Minibinder design against a Rhodobacterales polyketide cyclase/dehydrase/lipid transport protein

Target sequence: MKTVEIEHDYAVPAERLWALVTDYDALAVVMAGIVSFDGLPEGRTRTGQSFDLMVSLFGKLPPQPYHMEVVLCDDDAMVLRSSEKGAGVKSWEHCLTVTPTAQGSRLTDRIEIDAGWMTPIFARWAKFLYRARHKPRLRILGLDK

Starting binder: MDREGYRRFVRVVEAILRLIFFEDGDLGSPREAYESILRVAEDLDEDDRELFLEMLFFYAKNYPRRRHFFHQ

Folding the sequences together gives this model.
């Protein structure tokens, strides 16, 4: 098992960042260049959601089954925890936190990964995927420069 | 930018895609997949390109396409 942690700062209030990162349509948009999703719920994340979806690398490769459970979505604390598996991953435990900063807000993504012998590769893949979300988020928030 | 490393990367991507699309005649165009991968890989360094190859290879080997026939 490996733990990956990624931080990104955005020059918007924490509430705006939180609304963005808890929106399933926004997730689909920010990943569209790398991963496509079929079967995401509509609307916002909520505690207790449990669903299956299909993920497709670059939107063109054969889709893979993936499962997601929202363990906690606390709008007051701005903490989202999910338990995920599929597409080669035995366990993907994701904790997303939004905190205010002097210049706006900060997004922290902490992921604990178990993919068996593939765990080191999937840990690097997680860093790549979560870093790749930053620029599309800047664009949606009107902060692209 | 390492032109020889990138050229090797492109050749390996082509080989993996031939494997994927050769074994499953119901898939879409390999050209579209190829172009999408190269677009993402355009600005990757050598380490990230190798990561892409590992993920593509894993993807090609671990999910039989016949089990996905309801998705295409």
């Amino acid at each position: 098992m490996k733990t990956v942690e990624i931080e990104h700062d955005y020059a918007v209030p924490a509430e705006r960042l939180w609304a963005l990162v808890t929106d399933y349509d926004a997730l689909a948009v920010v990943m569209a260049g790398i991963v496509s999703f079929d079967g995401l719920p509509e609307g916002r994340t909520r505690t207790g959601q449990s669903f299956d979806l299909m993920v497709s690398l670059f939107g063109k490769l054969p889709p893979q089954p993936y499962h997601m459970e929202v363990v906690l979505c606390d709008d007051d604390a701005m903490v989202l925890r999910s338990s995920e598996k599929g597409a080669g991953v035995k366990s993907w435990e994701h904790c997303l936190t939004v905190t205010p900063t002097a210049q706006g807000s900060r997004l922290t993504d902490r992921i604990e990964i178990d993919a068996g012998w593939m765990t080191p590769i999937f840990a690097r893949w997680a860093k790549f995927l979560y870093r790749a979300r930053h620029k599309p988020r800047l664009r949606i928030l009107g902060l692209d420069k | 930018m390492d032109r020889e490393g990138y050229r090797r990367f492109v050749r390996v991507v082509e080989a993996i895609l031939r494997l994927i699309f050769f074994e499953d005649g119901d898939l879409g165009s390999p050209r579209e997949a190829y172009e999408s991968i190269l677009r993402v890989a355009e600005d990757l360094d050598e380490d990230d390109r190798e990561l892409f190859l590992e993920m593509l290879f894993f993807y090609a080997k671990n999910y039989p396409r016949r089990r996905h026939f309801f998705h295409q």

All structures and binding outcomes here were computed predictions rather than measurements.

The first mutant, Tyr59Val, weakened predicted binding to the target. Tyr59, on the binder's third helix, had rested against target Leu57, Leu61, Pro62 and Gln64 and hydrogen-bonded to the Pro62 backbone. Valine is short and has no polar group, so it probably could not replace those interactions. The mutant could not be placed reliably on the target.

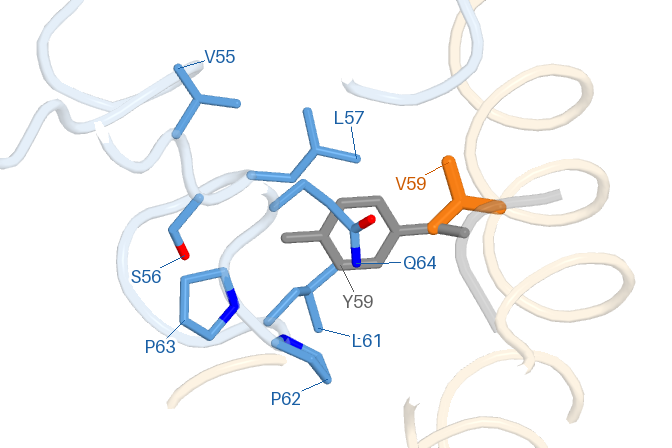
Tyr59Val near target Leu57, Leu61, Pro62 and Gln64, with the old side chain gray, the new one orange and target residues blue. Here and below, any dashes link polar atoms that lie close in one sampled model; only those that persist from model to model count as bonds in the text.

The effect of Asp48Glu, Leu51Phe, Tyr63Phe and His71Phe on modelled binding was detrimental. In the third helix, Leu51 had lain against target Arg124 and Trp125, and Asp48 had grazed Arg124 and Phe128. Among the binder's loop residues, Tyr63 had met target Gln64, while His71 had no lasting partner. Larger side chains at 48 and 51 may have crowded the target helix, but no dependable complex emerged to test this.

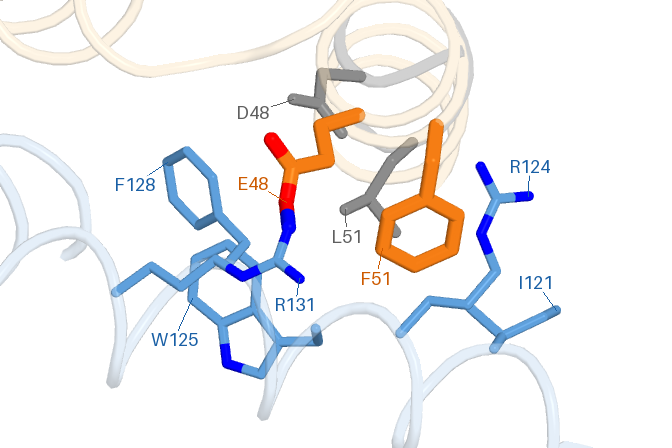
Leu51Phe and Asp48Glu beside target Arg124, Trp125 and Phe128.

Leu17Phe was a predicted regression from the current lead, still the starting design. Leu17, in the first helix, had only brushed target Leu61, and the mutant's position on the target was uncertain. So light a contact did not explain the loss, though a rigid ring might have disturbed the packing of the binder's own helices.

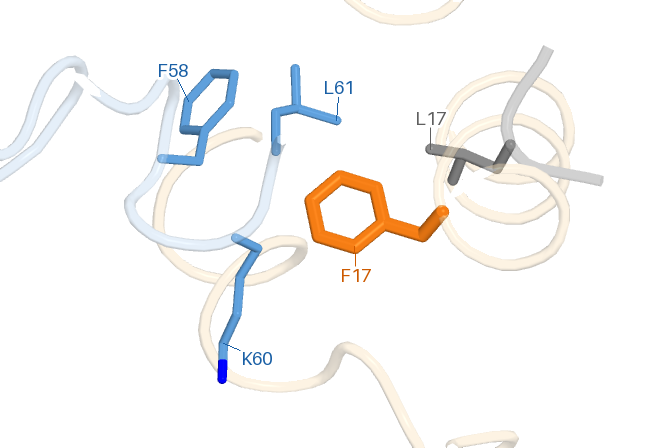
Leu17Phe near target Phe58, Lys60 and Leu61.

Tyr59Arg lowered the expected affinity and gave no trustworthy binding geometry. Arginine has ample reach and can donate hydrogen bonds, but it brought a positive charge to where the tyrosine ring had covered target Leu57, Leu61 and Pro62. That largely nonpolar patch probably offered little to compensate for burying a charge.

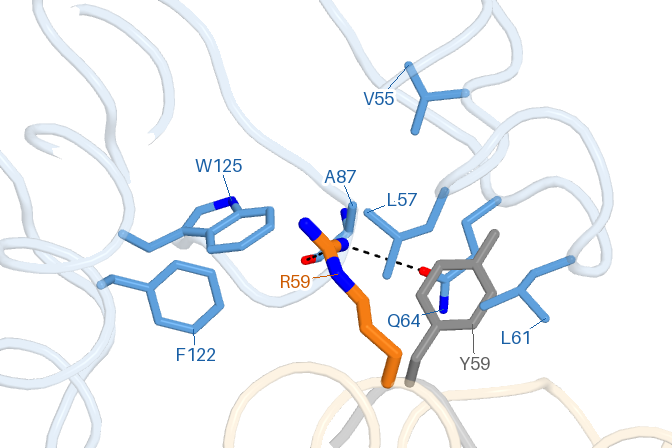
Tyr59Arg with target Leu57, Leu61 and Gln64.

Together, Glu32Met, Ile37Val, Glu54Ala and Leu56Ala had an unfavorable effect on computed binding. In the second helix, Glu32 had formed a salt bridge with target Lys60, and Ile37 had packed against target Phe58. In the third, Glu54 had leaned on target Ile121, and Leu56 had skimmed target Leu57, Phe58 and Leu61. The mutant gave up a charge pair and trimmed the other side chains, any of which might have left it without a well-defined orientation.

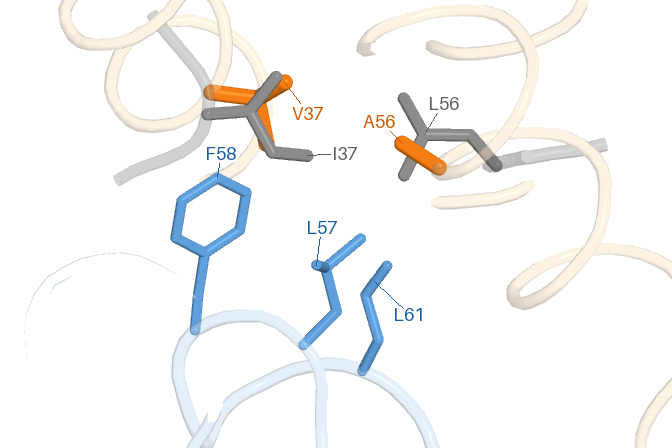
Leu56Ala and Ile37Val near target Leu57, Phe58 and Leu61.

The mutant carrying Leu56Phe, Tyr59Asn, Arg65Gly and His71Ile fell behind the current lead in predicted binding and did not dock convincingly. Binder Arg65 and His71 had made no steady contact, which made the third helix the likelier source. Asparagine may have been too short to reach the target Pro62 backbone as Tyr59 had, or phenylalanine too bulky beside target Leu61.

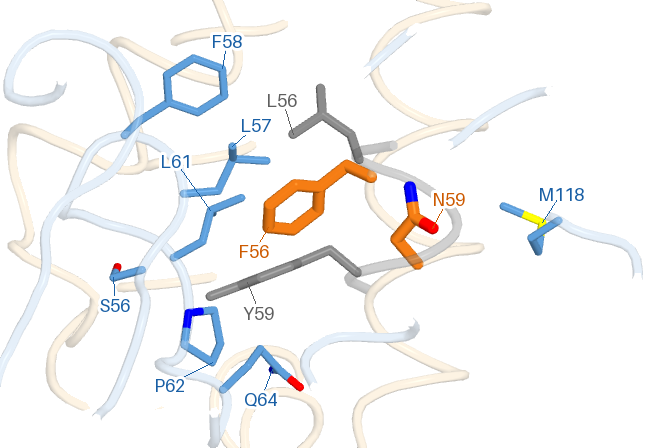
Tyr59Asn and Leu56Phe, overlaid on the earlier design's pose, near target Leu57, Phe58, Leu61 and Pro62.

Leu51Lys weakened modelled binding, leaving the arrangement of the complex unresolved. Leucine had supplied a nonpolar surface for target Trp125 and the side chain of Arg124. Lysine put a positive charge next to that arginine, so repulsion and poorer packing were both plausible causes.

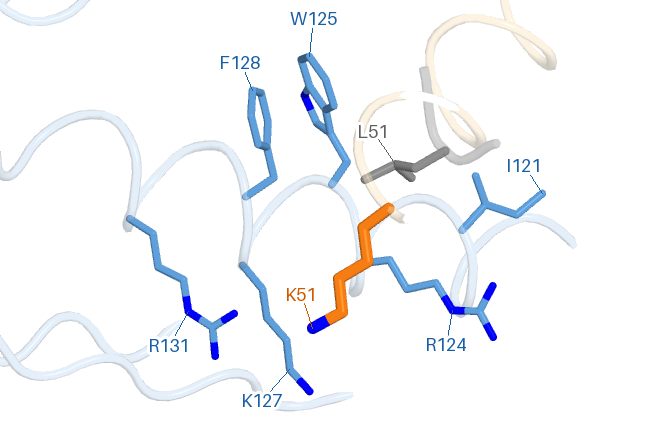
Leu51Lys beside target Arg124, Trp125 and Lys127.

The predicted effect of Ile37Thr, Val40Ala, Tyr59Phe and His71Val was detrimental, and no reliable complex was obtained. Binder Ile37 and Val40 had both pressed on target Phe58, and their replacements offered that ring less nonpolar surface. Phenylalanine at 59 kept a ring but lacked the hydroxyl for bonding to the target Pro62 backbone. His71 had no regular partner to lose. The separate contributions could not be told apart.

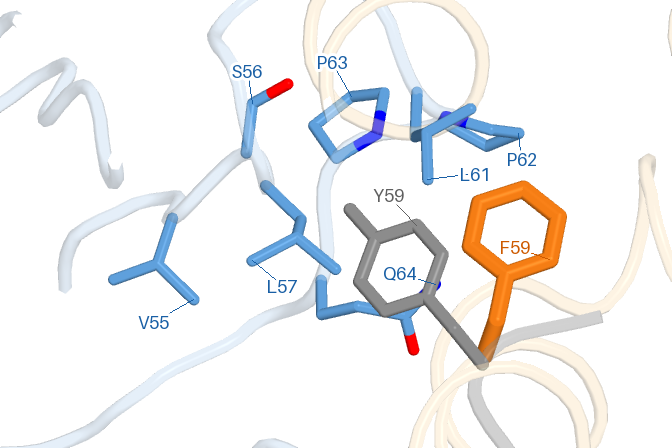
Tyr59Phe, superimposed on the earlier design's pose, with target Leu57, Leu61, Pro62 and Gln64.

Ser36Ala, Ile37Val, Leu44Ala and Tyr63Gln gave a large predicted improvement on the current lead. In the second helix, Ser36 had scarcely reached target Phe58 and Lys60, whereas alanine packed against both, and Val37 kept the Phe58 contact. In the loops, Ala44 let go of target Phe128, and Gln63 only grazed target Gln64. Elsewhere, binder Val40 and Asp48 came to rest on Phe128, and binder Phe21 on target Pro62.

Alanine suits both a helix and an aromatic neighbor better than serine does, and the smaller side chains may have let the binder settle closer. No single replacement could be credited, and Ile37Val had also been part of an earlier mutant that lost ground. All four were carried forward in the new lead.

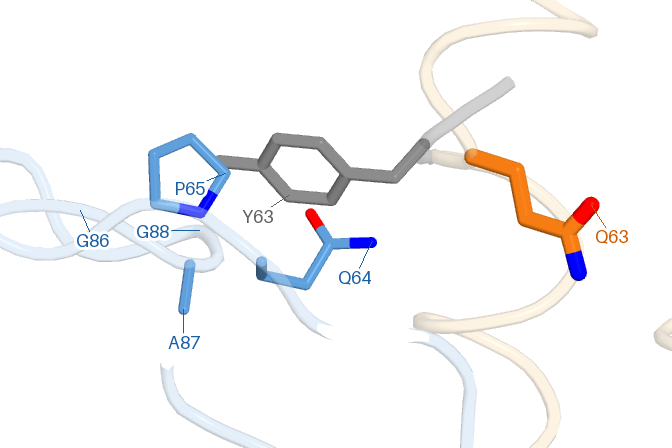
Tyr63Gln near target Gln64, Ala87 and Gly88.

Ile20Ala, Leu27Met, Ala33Leu and Val40Ser greatly weakened predicted binding, and the mutant found no clear seat on the target. In the lead, Ile20 had touched target Pro62, Ala33 had sat against target Lys60, and Leu27 had no persistent contact. Val40 had nestled among target Ile34, Phe58 and Phe128, a greasy setting that probably suited serine poorly. Lost packing at 20 or added bulk at 33 could also have contributed.

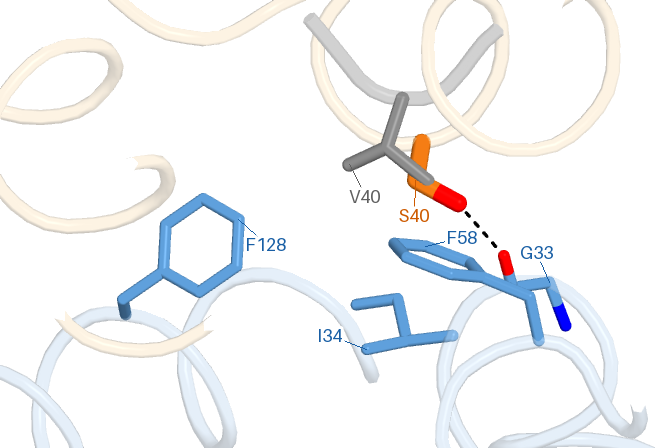
Val40Ser among target Ile34, Phe58 and Phe128.

The effect of Glu32Ile, Val40Tyr, Asp48Asn and Met55Glu on computed binding was strongly detrimental. The mutant removed the salt-bridge partner of target Lys60, put a large ring in the space valine had filled, and neutralized Asp48 beside target Phe128. It also placed a carboxylate where binder Met55, in the third helix, had lain on target Phe122 and Trp125. Burying that charge would be costly, but with no credible model of the complex the cause remained open.

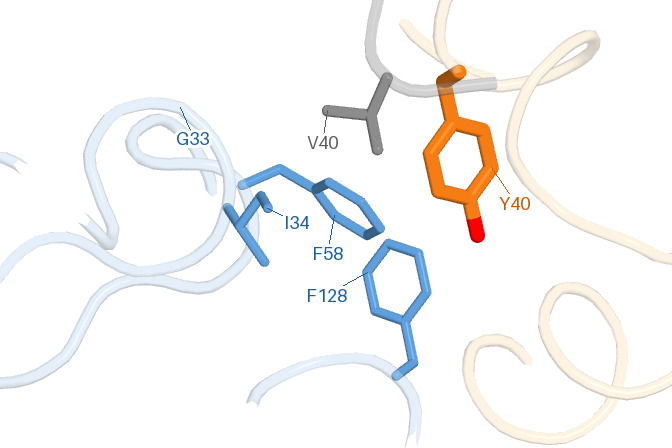
Val40Tyr, laid onto the earlier design's pose, with target Ile34, Phe58 and Phe128.

Ala36Met, Val40Leu, Leu51Val and Leu56Glu marked a steep predicted regression from the current lead, with no settled binding mode. Binder Ala36 and Val40 had both fitted against target Phe58, where longer side chains may have lacked room. Valine shortened position 51, which had reached target Arg124, Trp125 and Phe128. Glutamate introduced a charge where Leu56 had packed against target Phe58 and Leu61.

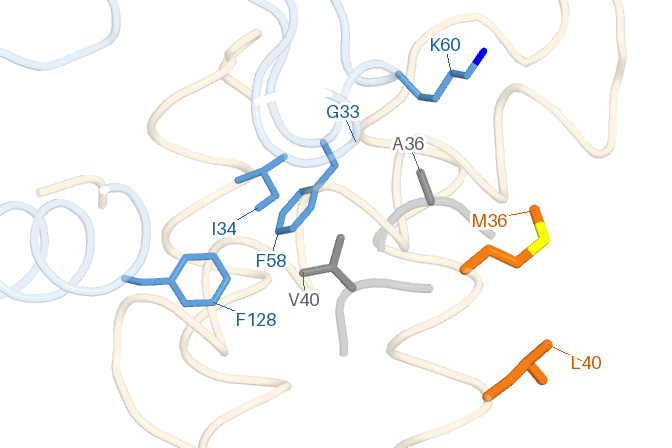
Val40Leu and Ala36Met, overlaid on the earlier design's pose, around target Ile34, Phe58, Lys60 and Phe128.

Phe58Tyr, in the binder's third helix, left predicted binding essentially unchanged. Tyrosine lay against target Gly88, Met118 and Phe122 as phenylalanine had, although binder Val40 lost touch with target Phe128. The site appeared to accommodate the hydroxyl without gaining from it, and the lead kept phenylalanine.

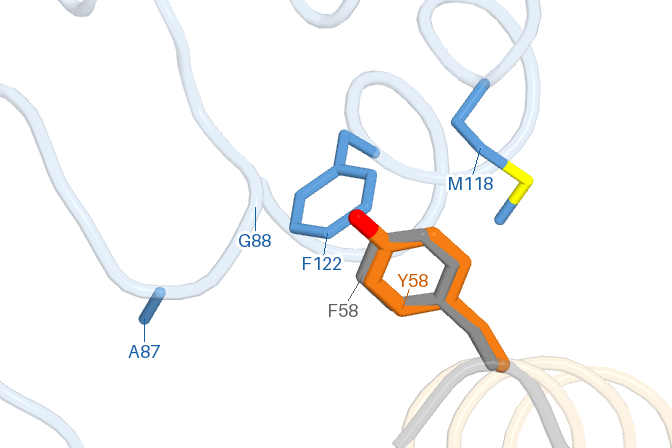
Binder Phe58Tyr with target Gly88, Met118 and Phe122.

The combined effect of Val37Pro, Glu54Ala, Phe58Leu and Pro64Asp on modelled binding was highly unfavorable. Pro37 still met target Phe58, but Ala54 kept only a faint contact with target Ile121, and binder Asp64 lost the proline's slight touch on target Gln64. Binder Leu58 left target Gly88, stayed on Met118 and Phe122, and picked up Trp117 and Ile121. Binder Val40 parted from target Phe128.

New hydrogen bonds joined binder Tyr59 to the target Val55 backbone, and both the Tyr59 backbone and binder Asn62 to target Gln64. These evidently did not offset the costs, which may have included proline straining the second helix and the loss of a flat ring at 58.

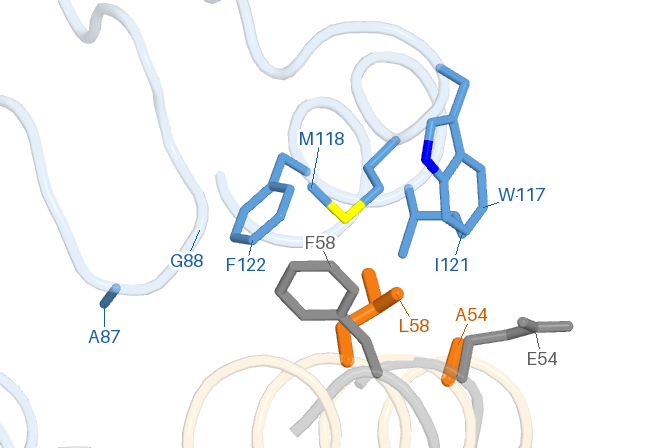
Binder Phe58Leu and Glu54Ala near target Gly88, Trp117, Met118, Ile121 and Phe122.

Tyr59Gln was a predicted improvement on the current lead. Glutamine gave up the tyrosine's packing on target Leu57 and Pro62, but stayed against Leu61 and Gln64, preserved the hydrogen bond to the Pro62 backbone and added one to Gln64. Elsewhere, the binder Asp47 backbone lost its hydrogen bond to target Arg124.

A neutral amide with enough reach seemed to suit this spot, since valine and phenylalanine lack the polar group, asparagine is shorter and arginine is charged. Those replacements had been made in the starting design, however, some alongside others. Gln59 was carried forward in the new lead.

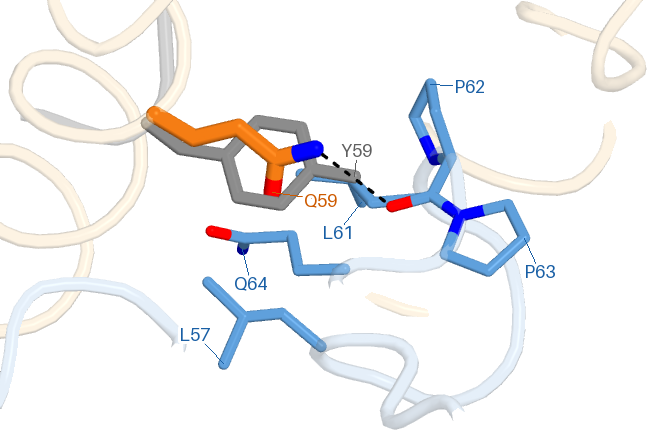
Tyr59Gln with target Leu61, Pro62 and Gln64.

Ala36Gly, Leu51Ser, Glu54Arg and Met55Glu sharply reduced the expected affinity, and the binder could not be positioned with any certainty. Glycine removed the methyl group that had met target Phe58 and Lys60, and it also tends to loosen helices. The other replacements altered the face lying along target Ile121, Phe122, Arg124 and Trp125. Trading leucine and methionine for polar side chains probably spoiled its nonpolar fit.

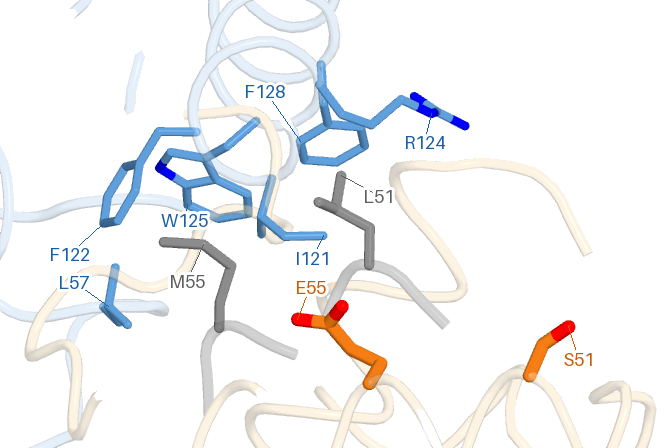
Met55Glu and Leu51Ser, superimposed on the earlier design's pose, facing target Phe122, Arg124 and Trp125.

The effect of Phe52Leu on predicted binding was detrimental. From the third helix, Phe52 had spanned target Phe58, Trp125 and Phe128. Leucine kept both phenylalanines but no longer reached Trp125, and the return of the binder Asp47 backbone hydrogen bond to target Arg124 did not make up the difference. This aromatic cluster appeared to need the larger ring.

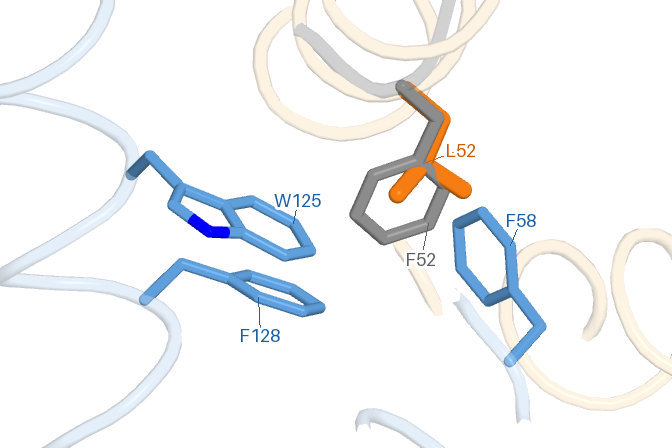
Phe52Leu among target Phe58, Trp125 and Phe128.

Leu17Ile, Leu27Ile, Asp48Gly and Gln59Leu amounted to a computed step back from the current lead. Leu59 still packed against target Leu61 and Gln64 but lost the hydrogen bonds to Pro62 and Gln64. Gly48 gave up both the Phe128 contact and the salt bridge that Asp48 made with target Arg124 in the lead. Position 17 loosened its hold on target Leu61, and position 27 remained unengaged.

Binder Phe21 and Ala33 gained contact with Leu61, and the Asp47 backbone bonded to Arg124, while binder Leu56 slipped off target Phe58. The missing side-chain hydrogen bonds and salt bridge were a plausible, though unisolated, cause.

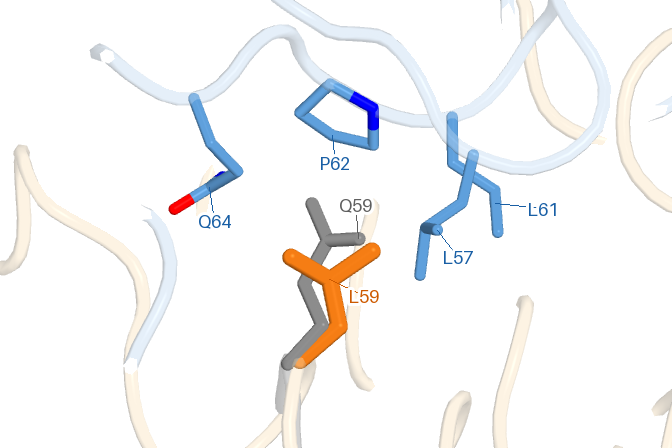
Gln59Leu beside target Leu61, Pro62 and Gln64.

Leu51His, Leu56Ala, Phe58Leu and Gln59Arg severely weakened predicted binding and yielded no dependable complex. All lay in the binder's third helix. Histidine was more polar than the leucine facing target Arg124 and Trp125, alanine offered less to target Phe58 and Leu61, and leucine removed the ring lying on target Gly88, Met118 and Phe122. Arginine displaced the amide bonded to target Pro62 and Gln64. The losses may well have accumulated.

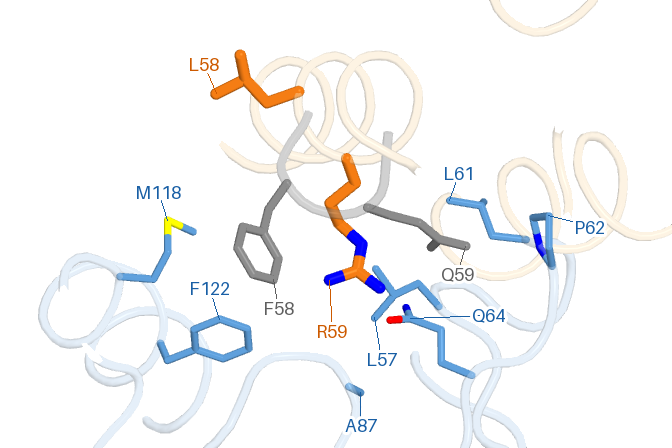
Binder Phe58Leu and Gln59Arg, laid onto the earlier design's pose, near target Leu61, Pro62, Gln64, Met118 and Phe122.

The best design overall carried Ser36Ala, Ile37Val, Leu44Ala, Tyr59Gln and Tyr63Gln. It was predicted to bind far better than the starting design, with a confidently modelled interface.

Final binder: MDREGYRRFVRVVEAILRLIFFEDGDLGSPREAYEAVLRVAEDADEDDRELFLEMLFFQAKNQPRRRHFFHQ

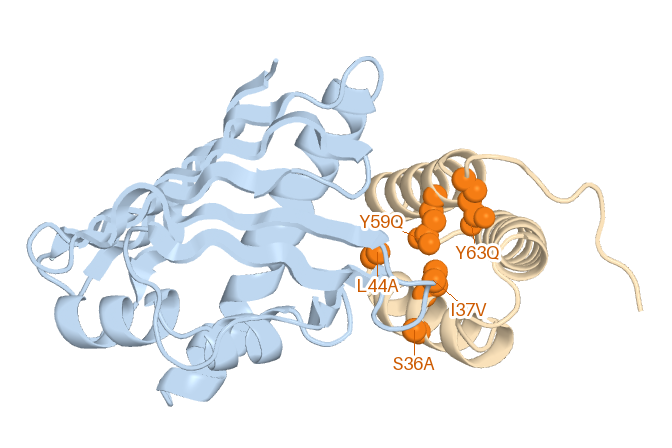
The final complex, with the target pale blue, the binder pale orange and the side chains that differed from the start as orange spheres.

The predictions favored a closely fitted nonpolar surface around target Phe58 and along the target helix bearing Phe122, Trp125 and Phe128. On the binder, this meant compact Ala36, Val37 and Val40, leucine at 51 and 56, methionine at 55, phenylalanine at 52, and either phenylalanine or tyrosine at 58. Binder Leu17, Ile20 and Phe21 covered target Leu61 and Pro62. Among polar groups, the predictions favored glutamine at 59 for hydrogen bonding to target Pro62 and Gln64, and the best design retained acidic residues at 32 and 48 opposite target Lys60 and Arg124.

Single replacements argued against phenylalanine at binder position 17, lysine at 51, leucine at 52, and valine or arginine at 59. Less directly, since the evidence came from combined mutants, the predictions disfavored charges at 55 and 56, either larger or smaller side chains at 40, and glycine or proline in the contacting helices.